# Shaping a minibinder for an archaeal tRNA pseudouridine synthase

The target is the probable tRNA pseudouridine synthase D of Nanoarchaeum equitans: MRIKEKPEDFVVIEKTNFSIAEPSKYYDQFKFMGIKDNGIPGDYTIYVLKKKNLSTTQAIKIIAKQFRLSKYRISFSGEKDKKAITYQLISIYKGPKKSMFLDNLELYYIGLSDKPVKLGSHLGNYFEIKVYAESPKGFDVFPNYFDVQRFGDKRLVNHLIGKHLIKNECEEAAKILLTFVGKESKKTIKVRQLIKEYWNNIEKLKKVIPLMPKALDIEKAYLQSFIEKKDYCKAFKAIPKWILMLFIHSYQSYIFNETLKMYLKNKTKIIKIRDLLEFYFADYYENIEIPLIGYKVNAKGEIKEIIDYLLDKEGITIEMLKNKKVVGTYRKGFQKMYDLKIKKNQKWLTKFYLEKGSYATVAIRSLFLEPIDF

The starting design is a 67-residue minibinder: LKIDIDDLGLTGSNLDIFHYDFSFLVFYGQRIYLIPKKYLDPDLSDDDFEKQVTDYIETNKPDEVEI

Here is the predicted structure of the unmutated complex.
Amino acid sequence: MRIKEKPEDFVVIEKTNFSIAEPSKYYDQFKFMGIKDNGIPGDYTIYVLKKKNLSTTQAIKIIAKQFRLSKYRISFSGEKDKKAITYQLISIYKGPKKSMFLDNLELYYIGLSDKPVKLGSHLGNYFEIKVYAESPKGFDVFPNYFDVQRFGDKRLVNHLIGKHLIKNECEEAAKILLTFVGKESKKTIKVRQLIKEYWNNIEKLKKVIPLMPKALDIEKAYLQSFIEKKDYCKAFKAIPKWILMLFIHSYQSYIFNETLKMYLKNKTKIIKIRDLLEFYFADYYENIEIPLIGYKVNAKGEIKEIIDYLLDKEGITIEMLKNKKVVGTYRKGFQKMYDLKIKKNQKWLTKFYLEKGSYATVAIRSLFLEPIDF
Amino acid sequence: LKIDIDDLGLTGSNLDIFHYDFSFLVFYGQRIYLIPKKYLDPDLSDDDFEKQVTDYIETNKPDEVEI
């Protein structure tokens, strides 16, 4: 199954709950996004950002340059996919009451607010996805798996690094961080091979540092600190805490996916779909929350039994989670494709709504029961 | 503070700055801060604004937040 071959094949439209005042002529076009005309006027100008082949951060820089204002006056709810056409709400503190139309960036002024767009304030997204597949023979429900992005889409090892960090196995974590080869440039692959060849040889590792590209800035910071301190655990202090948290979160996500696979298999007959990850799908929905493991979360019944088995197999204890301050949380176990519409026009056009905290690419695998070609 | 940091587009640099309501959510060094926007002038160049944020943290030593 092929998707996202071009940005037009993957359209994402943010659903929000935001109030504006003094609406522009563009408000009626975009009010379906959950924008209401019952707000209070104030110092924030509100816009719909349509972008193509741009990250939200890249689009913000272009807007700031064009309007001759600081990018730090511009706010949004979250990053949207780069290889896509995306629509999202943004605000500008004391911004111009005007629209902007460039080749890959359209900015529609829609009104005023006394409040900025807040990080994380969106409700979900509408999707319009073109799919090159045989038929939509699958389901409009799906297990709420994390997709490849959560594990590092080039190397798929972030959860292994997270596991070793939780277990305080710092040399094992560092070896994966520095030397595991994935779908990367020839230069990056060569650097990783040299680090592997020179493993535990400080004098030879020093010679690798000037060869490391910008894409390996995290690995470079770690390796420089290891060369100085000669301690694999202390060298992780050179990596920002929130980057280490992403590795730990990736492991929590791995256990969540494996728990959900075992749970679903015990409930019903499953269909296995394998591309970069292995997924189980079925025509099965349950309104449950499943733990993202941590020392402050508890499970009951079958979910507890599955998690206890997985953590025992992995050698993870509650004490390890507590020592690393892995608090945990809960995640919805299953999701629905709301307002699903499917038509064929040389390829399948799918339209649906997903609540936030779900992956459209997982939903599409469930709908077509085919692996994605990466 | 309940924010999914996996959705932020963190750069791995020593400084990342995000909007959070009437504050900036600031990732600086090994700590996370919530700085009210009223204490910062956004009408600076990006480099001067970033310097203003780091100078504010170093001078005022605000309490860090948990995510």
């Amino acid at each position: 199954m092929r998707i996202k071959e071009k940005p037009e094949d993957f359209v994402v439209i943010e659903k929000t709950n935001f109030s504006i005042a003094e609406p522009s002529k563009y408000y009626d076009q975009f009010k379906f996004m959950g924008i209401k005309d019952n707000g209070i006027p104030g110092d924030y100008t509100i816009y719909v950002l349509k972008k193509k082949n741009l990250s939200t951060t890249q689009a913000i820089k272009i807007i700031a340059k064009q309007f001759r204002l600081s990018k730090y006056r511009i706010s949004f709810s979250g990053e949207k996919d780069k290889k896509a056409i995306t629509y999202q709400l943004i605000s500008i503190y004391k911004g111009p009451k005007k629209s902007m139309f460039l080749d890959n960036l359209e900015l529609y002024y829609i009104g005023l607010s006394d409040k900025p767009v807040k990080l994380g304030s969106h409700l979900g997204n509408y999707f319009e996805i073109k799919v090159y597949a045989e038929s939509p023979k699958g389901f409009d429900v799906f297990p709420n798996y994390f997709d490849v992005q959560r594990f590092g889409d080039k190397r798929l090892v972030n959860h292994l690094i997270g596991k070793h960090l939780i277990k305080n196995e710092c040399e094992e974590a560092a070896k994966i961080l520095l030397t595991f080869v994935g779908k990367e440039s020839k230069k990056t692959i060569k650097v990783r091979q040299l680090i592997k060849e020179y493993w535990n040889n400080i004098e030879k590792l020093k010679k690798v540092i000037p060869l490391m590209p910008k894409a390996l800035d995290i690995e470079k910071a770690y390796l420089q600190s290891f060369i100085e301190k000669k301690d694999y655990c202390k060298a992780f202090k050179a990596i920002p805490k929130w980057i280490l948290m992403l590795f730990i979160h990736s492991y929590q996500s791995y256990i969540f996916n494996e728990t959900l696979k075992m749970y679903l298999k015990n409930k019903t007959k499953i269909i296995k779909i394998r591309d970069l990850l292995e997924f189980y799908f079925a025509d099965y929905y349950e309104n449950i929350e499943i733990p993202l493991i941590g020392y402050k979360v508890n499970a009951k019944g079958e979910i507890k039994e599955i998690i206890d088995y997985l953590l025992d197999k992995e050698g993870i204890t509650i004490e390890m989670l507590k020592n690393k301050k892995v608090v945990g949380t809960y995640r919805k176990g299953f999701q629905k494709m709301y307002d699903l519409k499917i038509k064929k026009n040389q390829k399948w056009l799918t339209k649906f709504y997903l609540e936030k905290g779900s992956y459209a690419t997982v939903a599409i695998r469930s709908l077509f029961l085919e692996p994605i070609d990466f | 503070l309940k924010i999914d940091i996996d959705d932020l587009g963190l750069t791995g640099s020593n400084l990342d700055i995000f909007h959070y309501d009437f504050s900036f959510l600031v990732f600086y060094g090994q700590r996370i801060y919530l700085i009210p926007k009223k204490y910062l002038d956004p009408d600076l160049s990006d480099d001067d604004f970033e310097k203003q944020v780091t100078d504010y943290i170093e001078t005022n030593k605000p309490d860090e937040v948990e995510i």

The site on the target includes the stretch from Ser70 to Ser75, nearby Tyr93, a loop from Lys115 to Leu119, Arg150, and the largely helical region around Trp242. It offers positive charges, aromatic rings and exposed backbone. All structures and binding effects described here are computed, not measured.

## Step 1: Pro42Leu

Binder Pro42 sits in a loop against target Arg73 and Tyr93. What happens with leucine there?

Result: The substitution is predicted to be advantageous and enters the working design, the best so far and the baseline for the next step. Leu42 touches only Tyr93; its flexible, nonpolar side chain may fit that ring better.

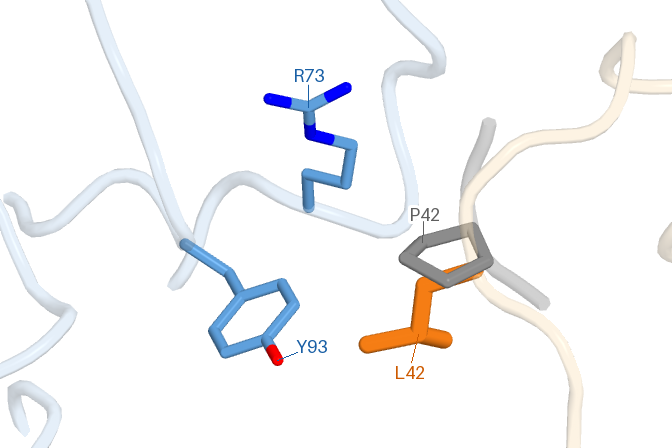
Pro42Leu, with the old side chain gray, the new one orange, and target Arg73 and Tyr93 blue. Dashes in these pictures mark polar contacts in a single prediction; the discussion ignores those that don't recur across predictions.

## Step 2: Asp46Tyr

Asp46, in the binder's helix, hydrogen-bonds to target Ser70 and the Lys71 backbone while resting against Lys71 and Tyr72. How does tyrosine compare?

Result: It is expected to reduce affinity, so aspartate stays. Tyr46 keeps the packing but loses the hydrogen bonds, the likely cost.

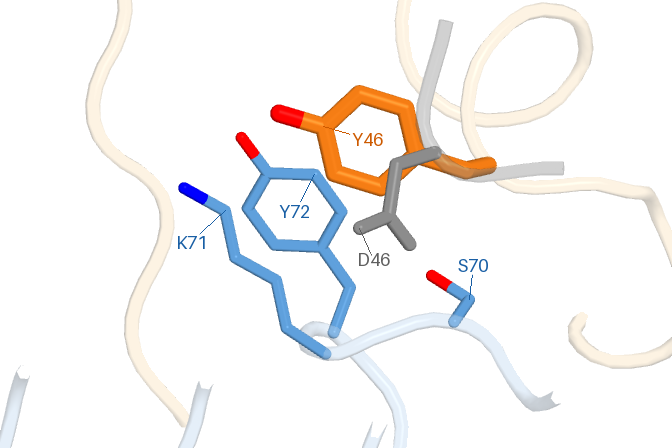
Asp46Tyr beside target Ser70, Lys71 and Tyr72.

## Step 3: Glu50Ser

In the same helix, Glu50 leans on target Tyr72 and hydrogen-bonds to it. What does shortening it to serine do?

Result: The change is predicted to be tolerated, and is not kept. Ser50 retains the hydrogen bond alone, suggesting that the packing adds little.

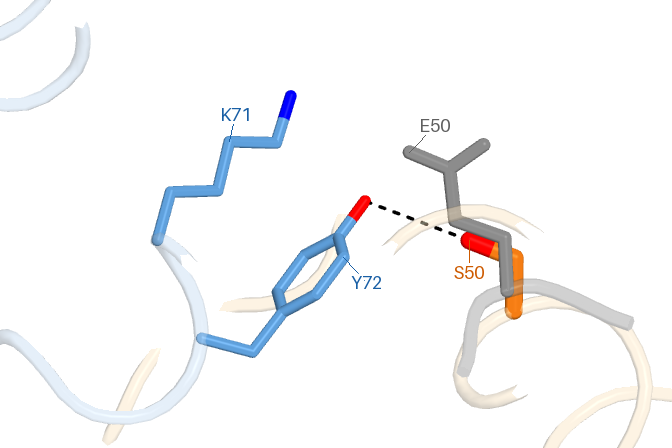
Glu50Ser near target Lys71 and Tyr72.

## Step 4: Gln30Asn

Binder loop residue Gln30 hydrogen-bonds to the target backbone at Lys237, Ile239 and Lys241, and touches Pro240 and Lys241. Does the amide's reach matter?

Result: Predicted affinity is about the same, and glutamine remains. Asn30 keeps the packing and the Lys241 bond, which may be enough.

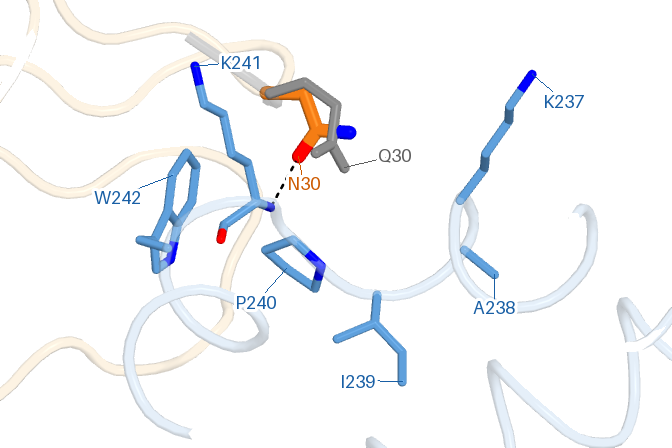
Gln30Asn alongside target Lys237 through Trp242.

## Step 5: Tyr28Leu

Tyr28, on the binder's second strand, only grazes target Trp242. How does leucine fare?

Result: Leucine is predicted to be tolerated but is not adopted. It finds no lasting target contact, so this side chain seems peripheral.

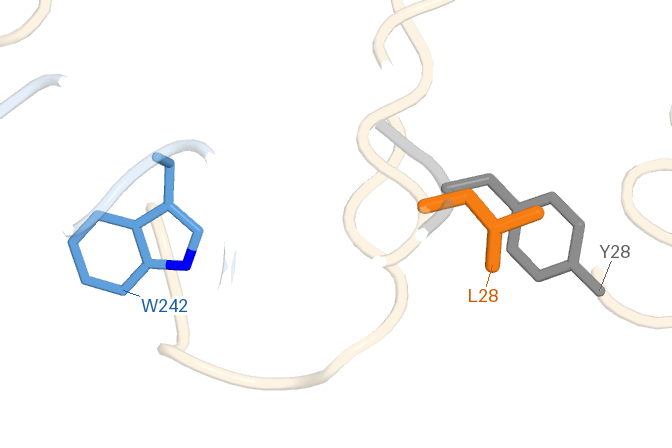
Tyr28Leu near target Trp242.

## Step 6: Leu42Tyr

Binder Leu42 lies against target Tyr93. What if this loop carries an aromatic ring instead?

Result: Little change in affinity is expected, so leucine stays. Tyr42 reaches target Arg73 as well as Tyr93. Proline did too, so touching Arg73 does not appear to decide the ranking.

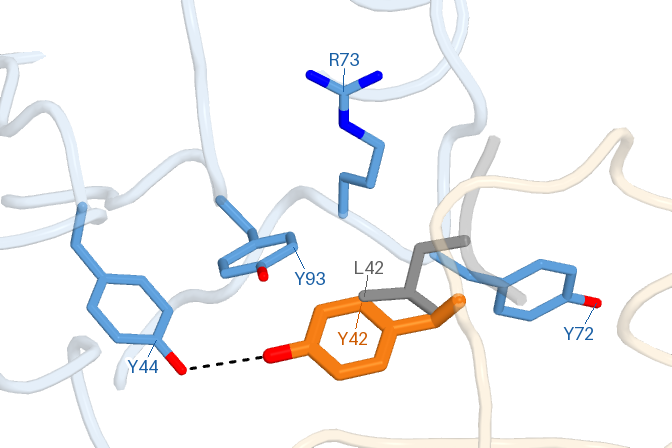
Leu42Tyr among target Tyr44, Tyr72, Arg73 and Tyr93.

## Step 7: Asp4Phe

Asp4, in a binder loop, forms a salt bridge with target Arg150. What comes of trading charge for a phenyl ring?

Result: The trade is predicted to be damaging and is dropped. Phe4 has no stable partner on the target. The missing charge pair is the probable cause, although other contacts also shift.

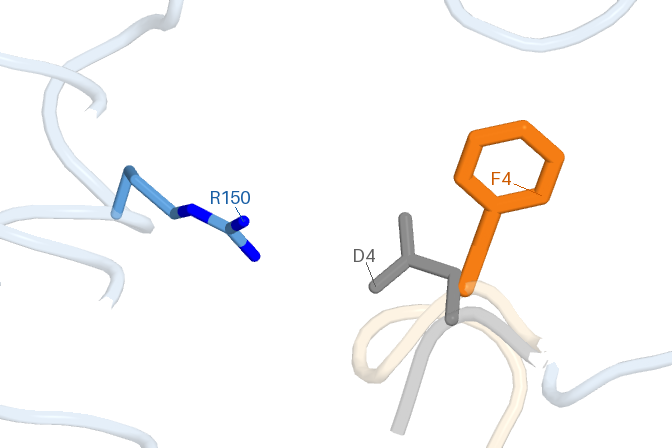
Asp4Phe with target Arg150.

## Step 8: Asp16Asn + Arg31Lys

Asp16 and Arg31, on the binder's first and third strands, each brush target Trp242. What do asparagine and lysine do together?

Result: The pair is expected to enhance affinity, and both join the working design. Asn16 still brushes Trp242, Lys31 lightly meets target Lys241, and binder Thr11 gains a backbone hydrogen bond to Trp242. That bond may help, but neither substitution can be credited alone.

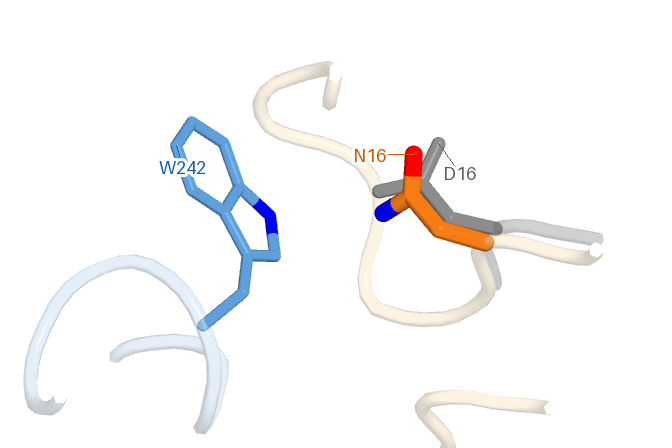
Asp16Asn next to target Trp242.

## Step 9: Asp21Gly

Binder loop residue Asp21 rests against target Lys118. What follows from removing its side chain?

Result: Glycine is predicted to be advantageous and is carried forward. It only skims target Pro116 and Lys118, while binder His19 regains contact with target Ile74. Glycine's backbone freedom may let the loop settle more comfortably.

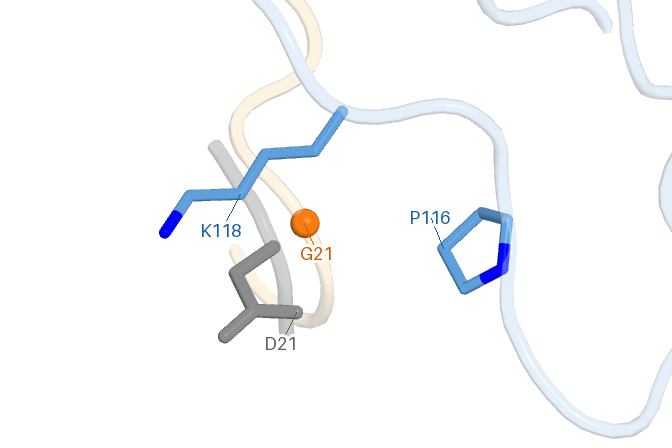
Asp21Gly beside target Pro116 and Lys118.

## Step 10: His19Gln

His19, on the binder's first strand, lies along target Tyr72 to Ser75, hydrogen-bonding to Ser75 and the backbone of Tyr72 and Ile74. How does glutamine compare?

Result: This substitution is expected to enhance affinity and enters the working design. Gln19 keeps those bonds but packs only against Ser75. A flexible amide may form them with better geometry, though the contacts alone do not explain the gain.

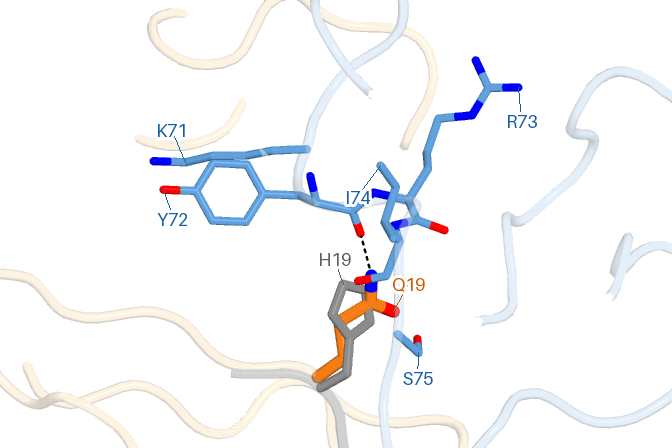
His19Gln along target Lys71 through Ser75.

## Step 11: Asn16Met

Binder strand residue Asn16 makes only glancing contact with target Trp242. What does a longer, nonpolar methionine do?

Result: It is predicted to be damaging, so asparagine stays. Met16 does pack against Trp242, while binder Asp6 changes partners. Similar Asp6 shifts accompany tolerated substitutions, leaving the loss unexplained.

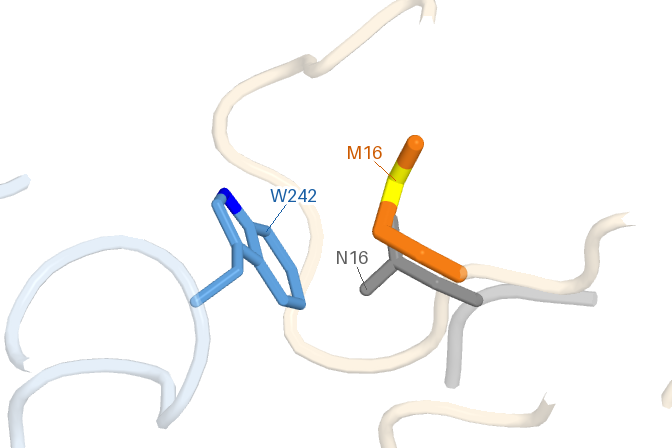
Asn16Met next to target Trp242.

## Step 12: Asp46Gln

From the binder's helix, Asp46 still hydrogen-bonds to target Ser70 and the Lys71 backbone. How does a longer, neutral amide fare?

Result: Glutamine is expected to reduce affinity and is set aside. Like tyrosine, it touches target Lys71 and Tyr72 without those bonds, suggesting that the spot suits a short carboxylate.

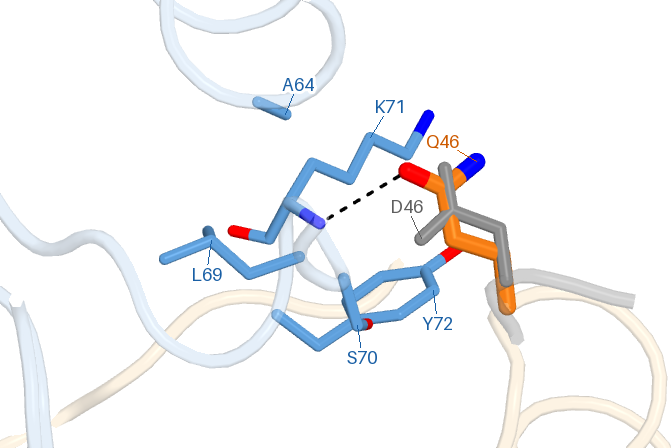
Asp46Gln near target Ser70, Lys71 and Tyr72.

## Step 13: Gln19Val + Phe49Tyr

Binder Gln19 hydrogen-bonds to target Tyr72, Ile74 and Ser75, while Phe49 in the binder's helix presses on Tyr72. What happens when the first loses polarity and the second gains it?

Result: The combination is predicted to be damaging, and neither is kept. Val19 touches Tyr72 and Ser75 without hydrogen bonds, and Tyr49 meets target Ser70 and Tyr72. The lost bonds are a plausible cause, but the two effects cannot be separated.

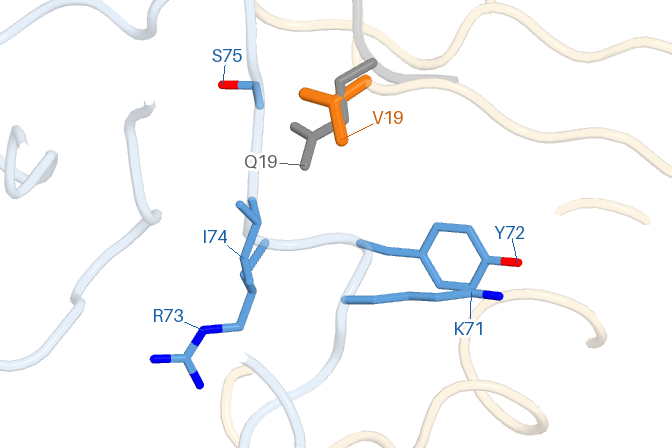
Gln19Val along target Lys71 through Ser75.

## Step 14: Phe22Gly

Binder Phe22 nestles against target Tyr44, Lys115 and Pro116. What does another glycine do in this loop?

Result: This one is expected to reduce affinity, so phenylalanine remains. Gly22 makes no lasting target contact, and binder Gln19 loses its bond to target Ser75. The ring probably anchors the loop.

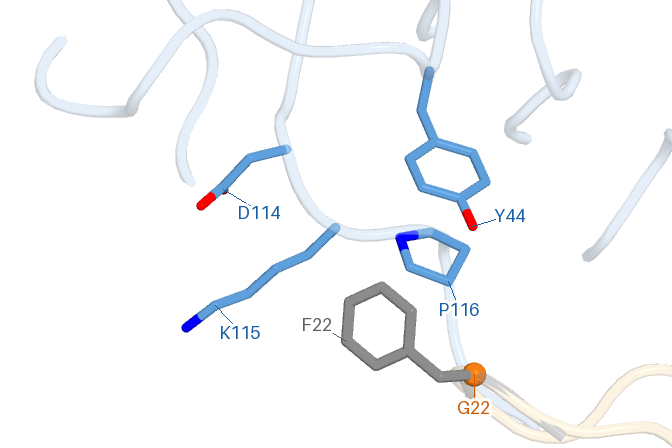
Phe22Gly with target Tyr44, Lys115 and Pro116.

## Step 15: Gly21Gln

In that binder loop, Gly21 scarcely reaches target Pro116 and Lys118. What if it becomes glutamine?

Result: The change is predicted to be severely damaging, and glycine stays. Gln21 packs against Lys118, but binder Tyr20 loses target Lys118 and Leu119, and binder Phe22 loses target Tyr44. Since aspartate also trails glycine, a side chain here may hinder the loop's fit.

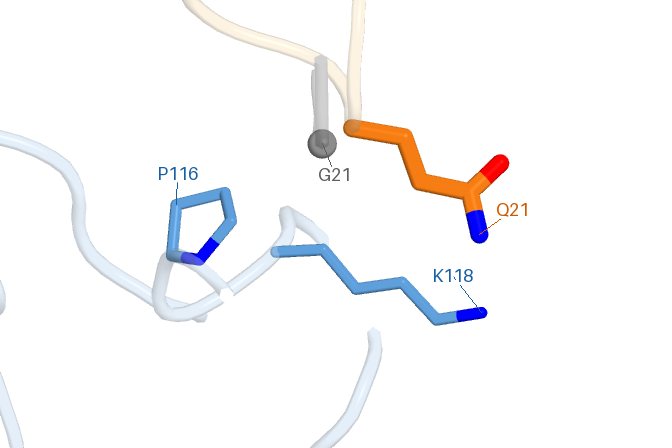
Gly21Gln beside target Pro116 and Lys118.

## Step 16: Gln19His + Lys37Met

Binder Gln19 hydrogen-bonds to target Tyr72, Ile74 and Ser75, while binder loop residue Lys37 grazes target Tyr44, Ser75 and Pro116. How do histidine and methionine fare together?

Result: They are predicted to be tolerated, and the working design is unchanged. His19 touches Ser75 and Pro116 without the hydrogen bonds, and Met37 meets target Tyr93. A gain at one position may offset a loss at the other, but Lys37Met is not tested alone.

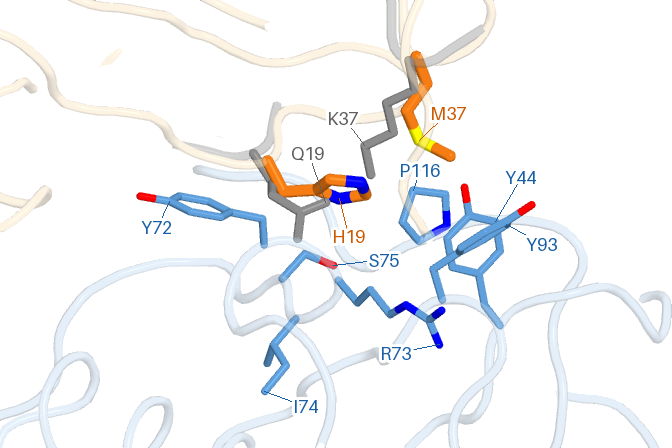
Gln19His + Lys37Met with target Tyr72, Ser75, Tyr93 and Pro116.

## The final design

The best design overall carries Asp16Asn + His19Gln + Asp21Gly + Arg31Lys + Pro42Leu: LKIDIDDLGLTGSNLNIFQYGFSFLVFYGQKIYLIPKKYLDLDLSDDDFEKQVTDYIETNKPDEVEI

Together these substitutions are expected to enhance affinity greatly over the start, and the interface is modelled with confidence.

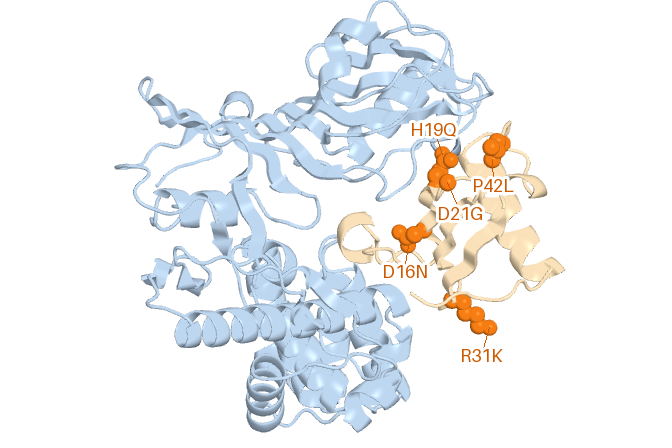
The final complex, with the target pale blue, the binder pale orange, and side chains that differ from the start as orange spheres.

## What this target wants from a binder

The predictions favor well-placed polar groups on the binder: Asp4 opposite target Arg150, Asp46 at target Ser70 and Lys71, and Gln19 along the backbone of target Tyr72 and Ile74. They also favor an aromatic ring at binder position 22, glycine at 21, and leucine or tyrosine at 42 against target Tyr93. Binder Asn16 and Lys31 are supported as a pair.

Nonpolar binder residues complete the modelled interface, though none is tested alone: Ile5 meets target Met245 and Leu246, Leu10 and Phe27 meet target Trp242, and Ile17, Phe24 and Phe49 meet target Tyr72.

Binder positions 28, 30 and 50 accept the smaller residues tried. The predictions argue against giving up the carboxylates at 4 and 46, removing the ring at 22, placing methionine at 16 and, most strongly, putting glutamine at 21.